Side-chain changes in a minibinder against a Dyadobacter heavy-metal resistance protein

The starting design was a 93-residue minibinder that laid its helix across the helices of a Dyadobacter heavy-metal resistance protein, while its fourth strand ran beside the target's N-terminal segment. All structures and outcomes reported here came from a structural model and remain plausible but untested predictions.

Target sequence, possibly one domain of the protein: MKKYLFAVLAITFIYGCNSADERKNEHEGHAHHESDGPVSDETKKMLAIHDSIMPHMDKLMDYKKQIRLELEKTDSLIAIKSSEVLRARKEEAEKLHTELDRADKAMMDWMHEFKFDTLKSLDKSETEAYVADQKSKIENVKVLMNKSLLDASQFIGKIKK

Starting binder sequence: SSGPLRSDLEVERLSETEYLMIFTAREGVHRFRAEYEVTLNDDGTADIERIAAEADADEPDPDYDFIVELLERKAENQVYEKVWNILLAPAAQ

Predicted starting complex, target first:
């Protein structure tokens, strides 16, 4: 029976303001308040992309598990008698496992590096620019996620025959 | 080949700025538990500290280390998602 006690790692979302201008979008003294309103439509679109990826994280982990187990089976067979078919299967499985790892890391890095301070800033133009940039980045994460899941699904379908 | 994964994330708010989050999972013969202390900072970030982790199996499994690694990643994903939602919540009105 194994037990792990891990050393503590503090994780912060800090890289400071991304060249943020210190100019605050202070209220001009009218009923128009950015701080009192709901999140912007562009912010909602960005968050919707994030939310569309989150349900896939469980499937990604399941595919990593299945492909790793297949790698171990393939290695055992190669140790008995290697062949071009087995070596090609091993190379494909290794590539797919790396792709799944990359998609996982890309999502976690995006979430870890996201600057909530900037999102909640009252400087409207800075917030809009940040949201546009982050939306583009999470769209790329979604592309990477979808490709890695599709490729893994196709591989798993092949090896079940 | 493994049994189905069952997992849970318990969240306990300790103060205005501190949470204890406890991830538990069972997948086949494997059990995993991890505890995280989360501190919300004034600048809108959070410190996430894993303060305990335990992994066990009811019987030997040659894939033990790999399965534990996957469960650690799942725990991190669940905790980060929860912290994300906490940090995203609007200021109290």
């Amino acid at each position: 029976m194994k037990k792990y006690l891990f050393a503590v790692l503090a994780i912060t979302f800090i890289y400071g303001c991304n060249s943020a201008d210190e100019r605050k979008n202070e209220h001009e003294g009218h009923a128009h308040h950015e701080s009192d309103g709901p999140v912007s439509d562009e912010t909602k679109k960005m968050l919707a992309i994030h939310d569309s990826i989150m349900p896939h994280m469980d499937k990604l982990m399941d595919y990593k598990k299945q492909i790793r187990l297949e790698l171990e089976k393939t290695d055992s067979l190669i140790a008995i008698k290697s062949s071009e078919v087995l070596r090609a299967r091993k190379e494909e499985a290794e590539k797919l496992h790396t792709e799944l790892d990359r998609a996982d890391k890309a999502m976690m890095d995006w979430m870890h590096e996201f600057k909530f301070d900037t999102l909640k800033s009252l400087d409207k133009s800075e917030t809009e620019a940040y949201v546009a940039d982050q939306k583009s980045k999470i769209e790329n994460v979604k592309v990477l996620m979808n490709k890695s899941l599709l490729d893994a699904s196709q591989f798993i379908g092949k090896i079940k025959k | 080949s493994s049994g189905p994964l069952r997992s849970d994330l318990e969240v306990e708010r300790l103060s205005e700025t501190e949470y204890l989050m406890i991830f538990t999972a069972r997948e086949g013969v494997h059990r995993f538990r991890a505890e995280y202390e989360v501190t919300l900072n004034d600048d809108g970030t959070a410190d996430i500290e894993r303060i305990a982790a335990e992994a066990d199996a009811d019987e030997p499994d040659p894939d033990y280390d790999f399965i534990v690694e996957l469960l650690e990643r799942k725990a991190e994903n669940q905790v980060y998602e929860k912290v994300w939602n906490i940090l995203l919540a609007p200021a109290a009105q």

Early in the binder helix, F66 and L70 rested against target K65, which also paired with binder E27 on the second strand. Further along, binder R73 formed a salt bridge with target D104, and binder W84 lay among target H50, W110, M111, F114 and F116. Each variant was made from, and compared with, the best design so far, called the template.

The first variant, L to N at position 87 with L to K at position 88, far outperformed the starting design in silico. Both helix positions still touched target F116, although residue 87 lost target F13 and a backbone hydrogen bond to target K120. The lysine gained a salt bridge with target D51, and in the shifted pose binder D43 and T45 reached target D117 and K115, respectively. Charge pairing may have helped, but neither mutation was isolated. Both were carried forward.

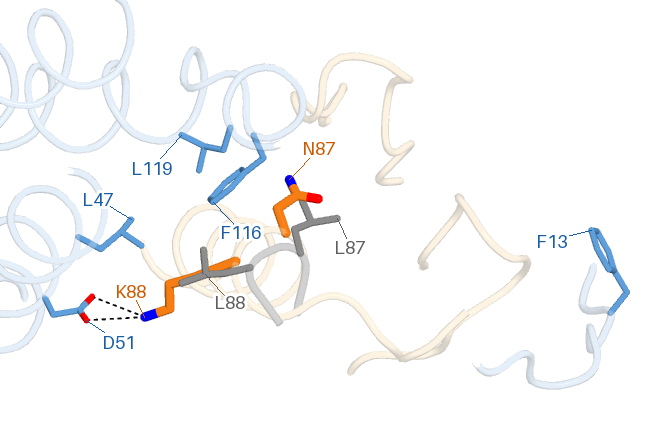
L to N at position 87 and L to K at position 88, with old side chains gray, new ones orange, and target residues, including D51 and F116, blue. These views use one predicted model apiece and draw its polar contacts as dashes; the discussion ignores those that don't recur across predictions.

Combining I to V at position 51 with E to F at position 81 made predicted affinity fall sharply. In the template, the strand isoleucine touched target V8 and the helix glutamate touched target M54. The variant could not be placed reliably, leaving the cause unclear.

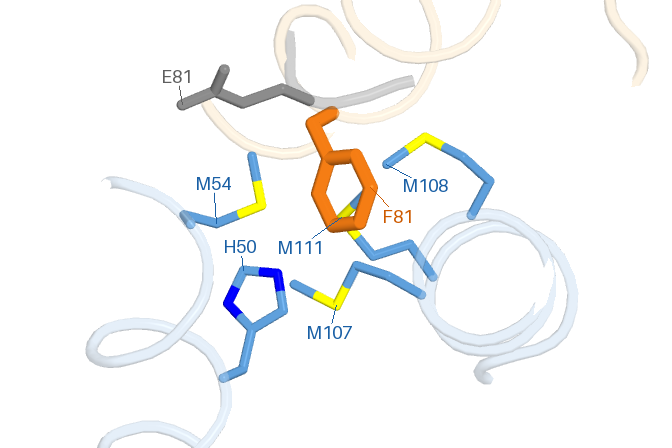
E to F at position 81, overlaid on the template pose near target H50, M54 and M111.

D to I at position 63, together with K to F at position 74, scored far below the template. These helix residues had lain near target E72 and M61, respectively. Removing the aspartate should have eased a repulsion between acids, yet no dependable pose emerged.

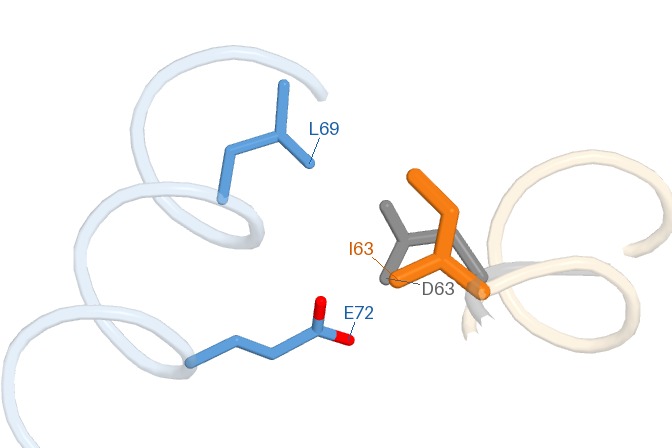
D to I at position 63, overlaid on the template pose beside target L69 and E72.

With E to N at position 69 and L to V at position 70, the binder heavily underperformed in silico. Its placement became uncertain. Neutral asparagine could not keep the glutamate's salt bridge with target R68, and valine may have been too short to replace leucine against target K65.

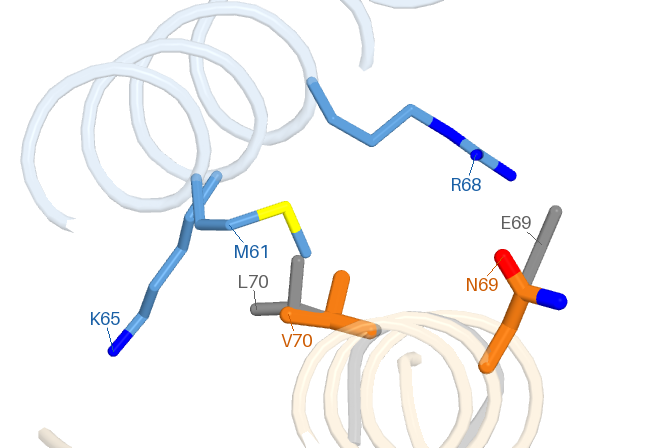
E to N at position 69 and L to V at position 70, overlaid on the template pose near target K65 and R68.

A variant carrying F to H at position 66 and W to F at position 84 scored below the template. Histidine stayed against target R68 and L69 but left K65. Phenylalanine kept the tryptophan's neighbours but, lacking a ring NH, lost its hydrogen bond to target H50. The backbone bond between binder D43 and target D117 also disappeared, so several losses could have contributed.

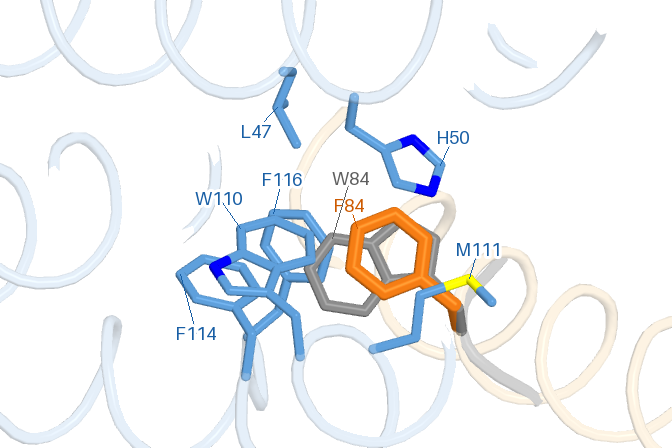
W to F at position 84 among target H50, W110 and F114, with the old binder overlaid on the new pose.

Predicted affinity fell steeply with R to A at position 73. This helix arginine had leaned on target M61 and paired with target D104, and without it no reliable pose was found. Its reach and charge apparently outweighed any repulsion from nearby target K64.

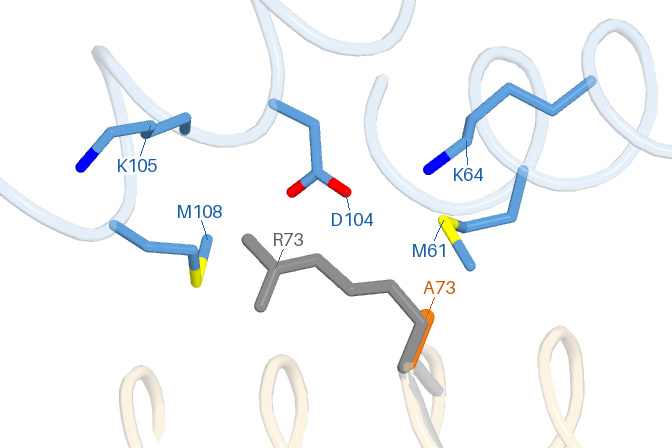
R to A at position 73, overlaid on the template pose near target M61, K64 and D104.

The mutation E to Q at position 27 underperformed in silico. Glutamate had formed a salt bridge with target K65, whereas glutamine only grazed that lysine. Because the two side chains are similar in size, the lost charge was the likely cause.

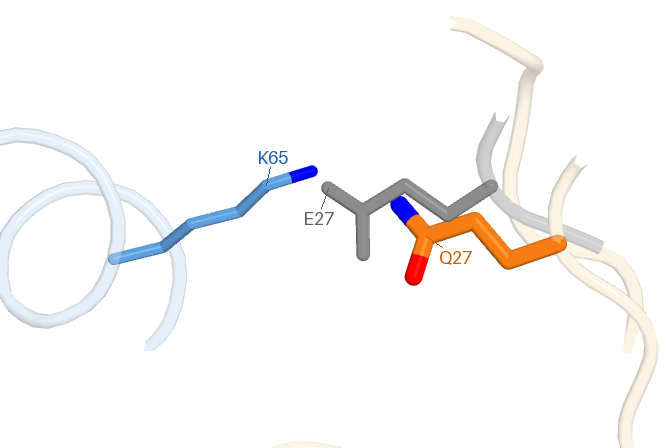
E to Q at position 27 beside target K65.

Pairing K to F at position 74 with A to D at position 92 scored far below the template. The lysine had contacted target M61, the alanine had no persistent partner, and the variant's placement was unresolved. Two poor variants now shared F74, casting suspicion on it without isolating it.

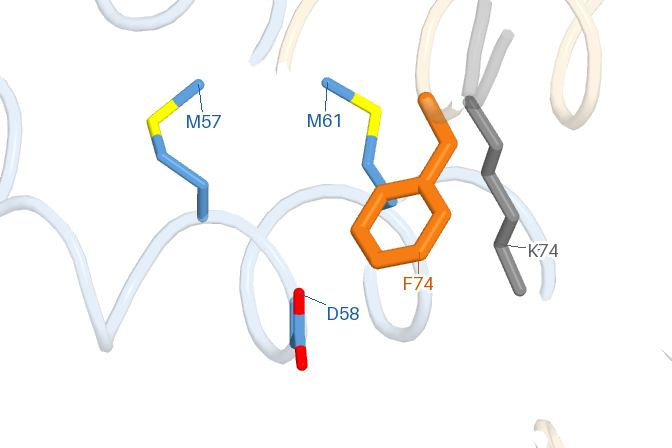
K to F at position 74 near target M57, D58 and M61.

D to N at position 42 and N to Y at position 87 together brought a large fall in predicted affinity. Loop residue 42 lost its faint contact with target D117, and residue 87 left target F116. Binder D43, T45 and N77 also lost their partners, suggesting that the disturbance spread beyond the mutated sites.

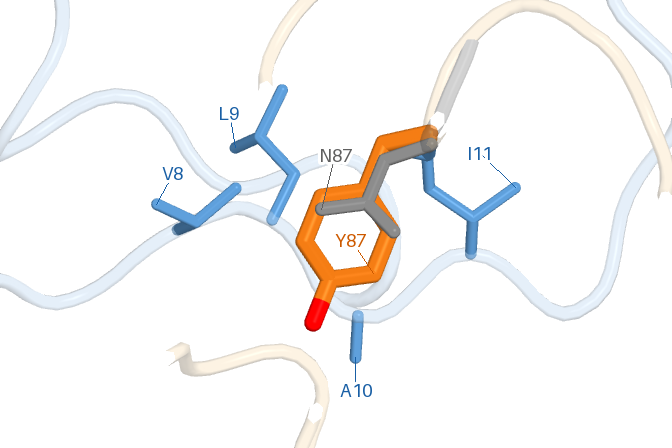
N to Y at position 87 with target V8 through I11, the old binder overlaid on the new pose.

The next variant, N to L at position 87 with K to E at position 88, greatly underperformed in silico. Both residues left target F116, and the binder adopted a different pose in which E88 paired with target K64 and R68. An acid was plausibly unwelcome beside target D51, the lysine's former partner, and new salt bridges elsewhere did not compensate.

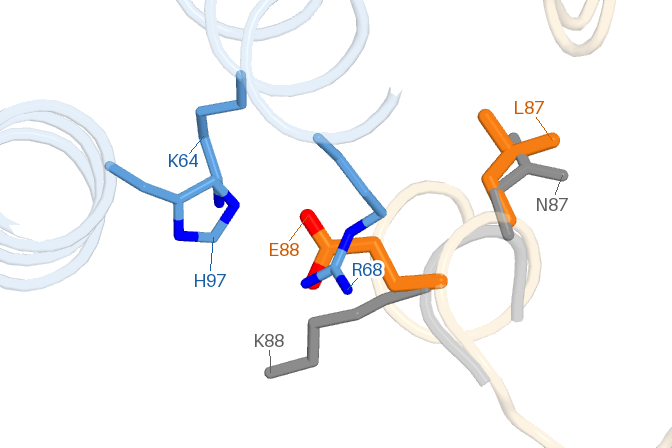
N to L at position 87 and K to E at position 88 with target K64 and R68, the old binder overlaid on the new pose.

Combining D to F at position 56 with F to V at position 66 made predicted affinity rise. Strand residue 56 lost target K3 and found no stable replacement, while the valine kept target R68 and L69 and traded K65 for E72. Binder I67 regained target K65, and binder D63 met target L69 and no longer lay close to the like charge of target E72. The smaller side chain may have let the helix settle, although the mutations were not separated. This variant became the template.

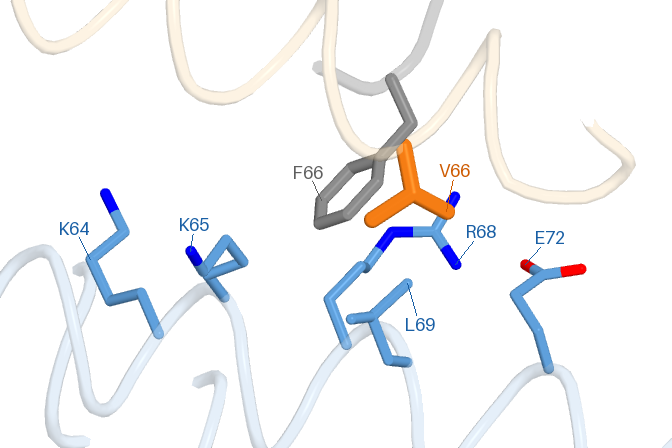
F to V at position 66 near target K65, R68, L69 and E72.

R to M at position 73, with N to F at position 77, scored far below the new template. Both original helix residues had engaged target D104, through a salt bridge and a hydrogen bond, respectively. Neither hydrophobic replacement could do so, which may explain the absence of a trustworthy pose.

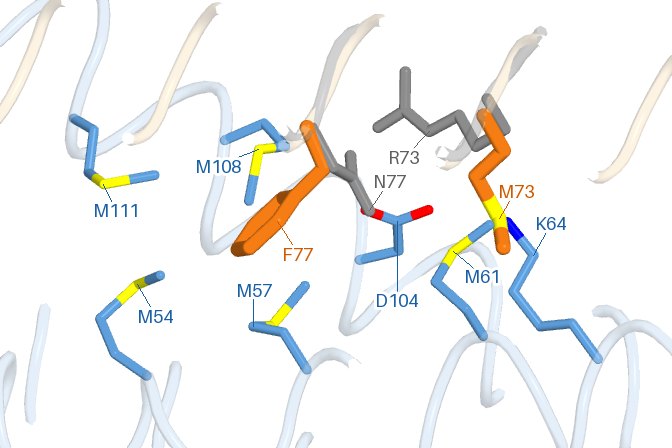
R to M at position 73 and N to F at position 77, overlaid on the template pose near target M61, D104 and M108.

After K to H at position 88, predicted affinity fell markedly. In this template the lysine lay against target F116 but no longer paired with target D51. Histidine merely brushed target F114 and F116 in a different pose, suggesting that lysine's length or charge mattered even without that salt bridge.

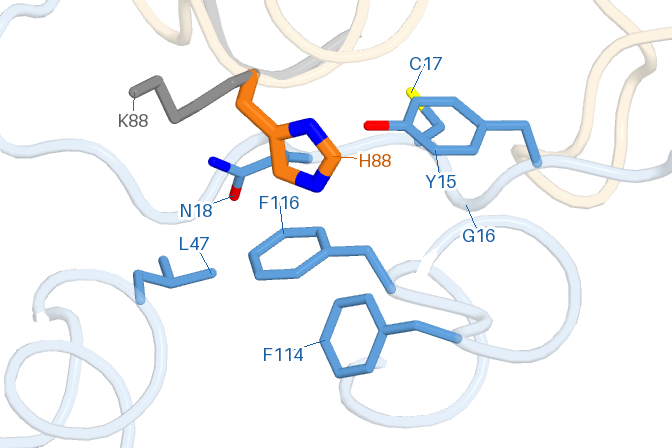
K to H at position 88 near target F114 and F116, with the old binder overlaid on the new pose.

A variant with D to K at position 43 and N to V at position 77 underperformed in silico by a wide margin. Loop residue 43 lost its backbone bond to target D117, as did binder A46 to target H112. Valine touched target M57, M61 and M108 but gave up the hydrogen bond to target D104. The added hydrophobic contact seemingly could not repay these polar losses.

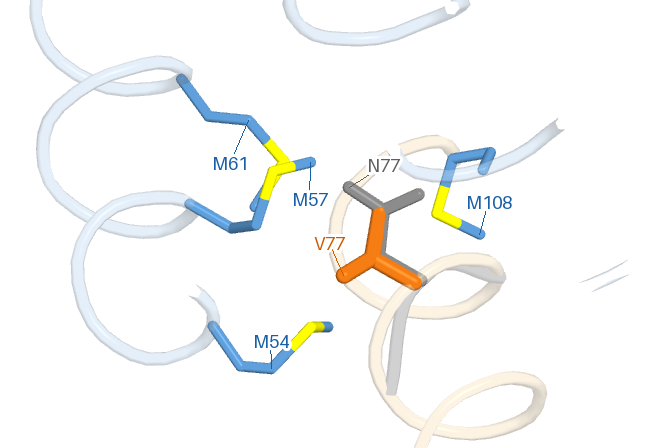
N to V at position 77 near target M57, M61 and M108, with the old binder overlaid on the new pose.

E to V at position 27 scored far below the template. The charge that paired with target K65 was gone, and no credible pose remained. Together with the glutamine result, this pointed to a preference for an acid here.

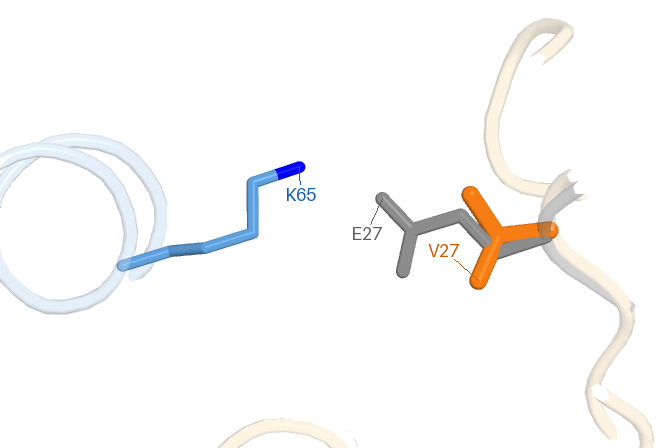
E to V at position 27, overlaid on the template pose beside target K65.

The mutation P to L at position 90 outperformed the template in silico. Neither residue made lasting contact with the target, but the pose shifted and binder A91 reached target F116. Proline lacks the backbone NH used in helical hydrogen bonds, so leucine may have helped indirectly by regularising the end of the helix. It was carried forward.

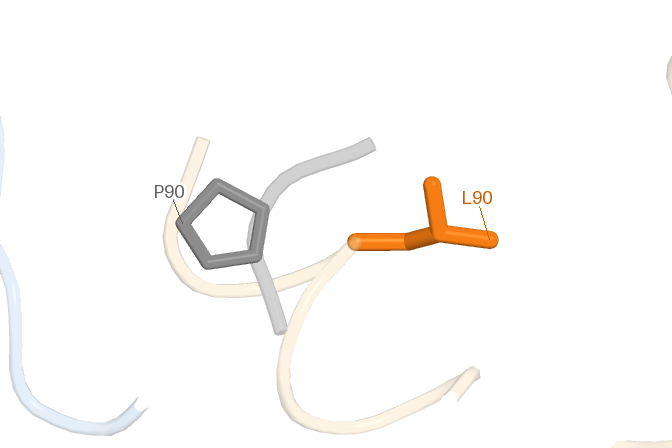
P to L at position 90, with the old binder overlaid on the new pose and no target residue near enough to draw.

With N to F at position 77 and N to L at position 87, predicted affinity fell. Phenylalanine spread across target M54, M57, M61, M108 and M111, leucine stayed on target F116, and binder G44 gained a backbone bond to that residue. The hydrogen bond to target D104 was lost, however. Every replacement of binder N77 removed that donor and fared worse, though always alongside another mutation.

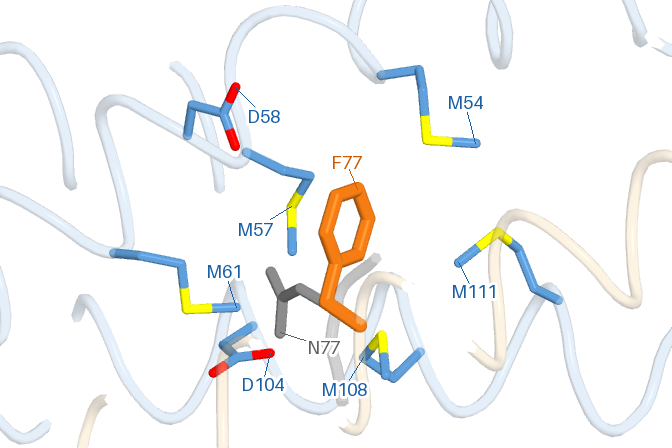
N to F at position 77 among target M54, M57, M61, D104, M108 and M111.

The best design therefore carried F56, V66, N87, K88 and L90. It scored far above the starting design, and its interface was predicted with confidence.

Final binder sequence: SSGPLRSDLEVERLSETEYLMIFTAREGVHRFRAEYEVTLNDDGTADIERIAAEAFADEPDPDYDVIVELLERKAENQVYEKVWNINKALAAQ

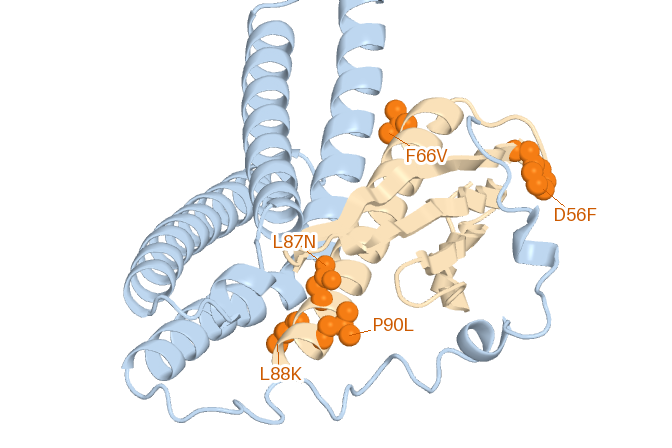
The final complex, with the target pale blue, the binder pale orange and side chains that differ from the start as orange spheres.

Overall, the predictions favored a binder that matched the target's charges. Acids at binder positions 27 and 69 met target K65 and R68, while arginine at 73 and a hydrogen-bonding asparagine at 77 met target D104. Single mutations supported positions 27 and 73 most directly. Hydrophobic contact came from a compact valine at 66, leucine at 70 and tryptophan at 84, the last in the target's aromatic-rich pocket. Around target F116, the favored arrangement was asparagine at 87, a long, positive lysine at 88 and helix-friendly leucine in place of proline at 90, with the backbone of binder D43 bonded to target F116 and D117.

The predictions disfavored removing the charges at binder positions 27 and 73 or placing histidine at 88. On the weaker evidence of paired mutations, they also disfavored an acid at 88, phenylalanine at 74 and hydrophobic residues at 77, even where the last reached more of the target's methionine-rich surface.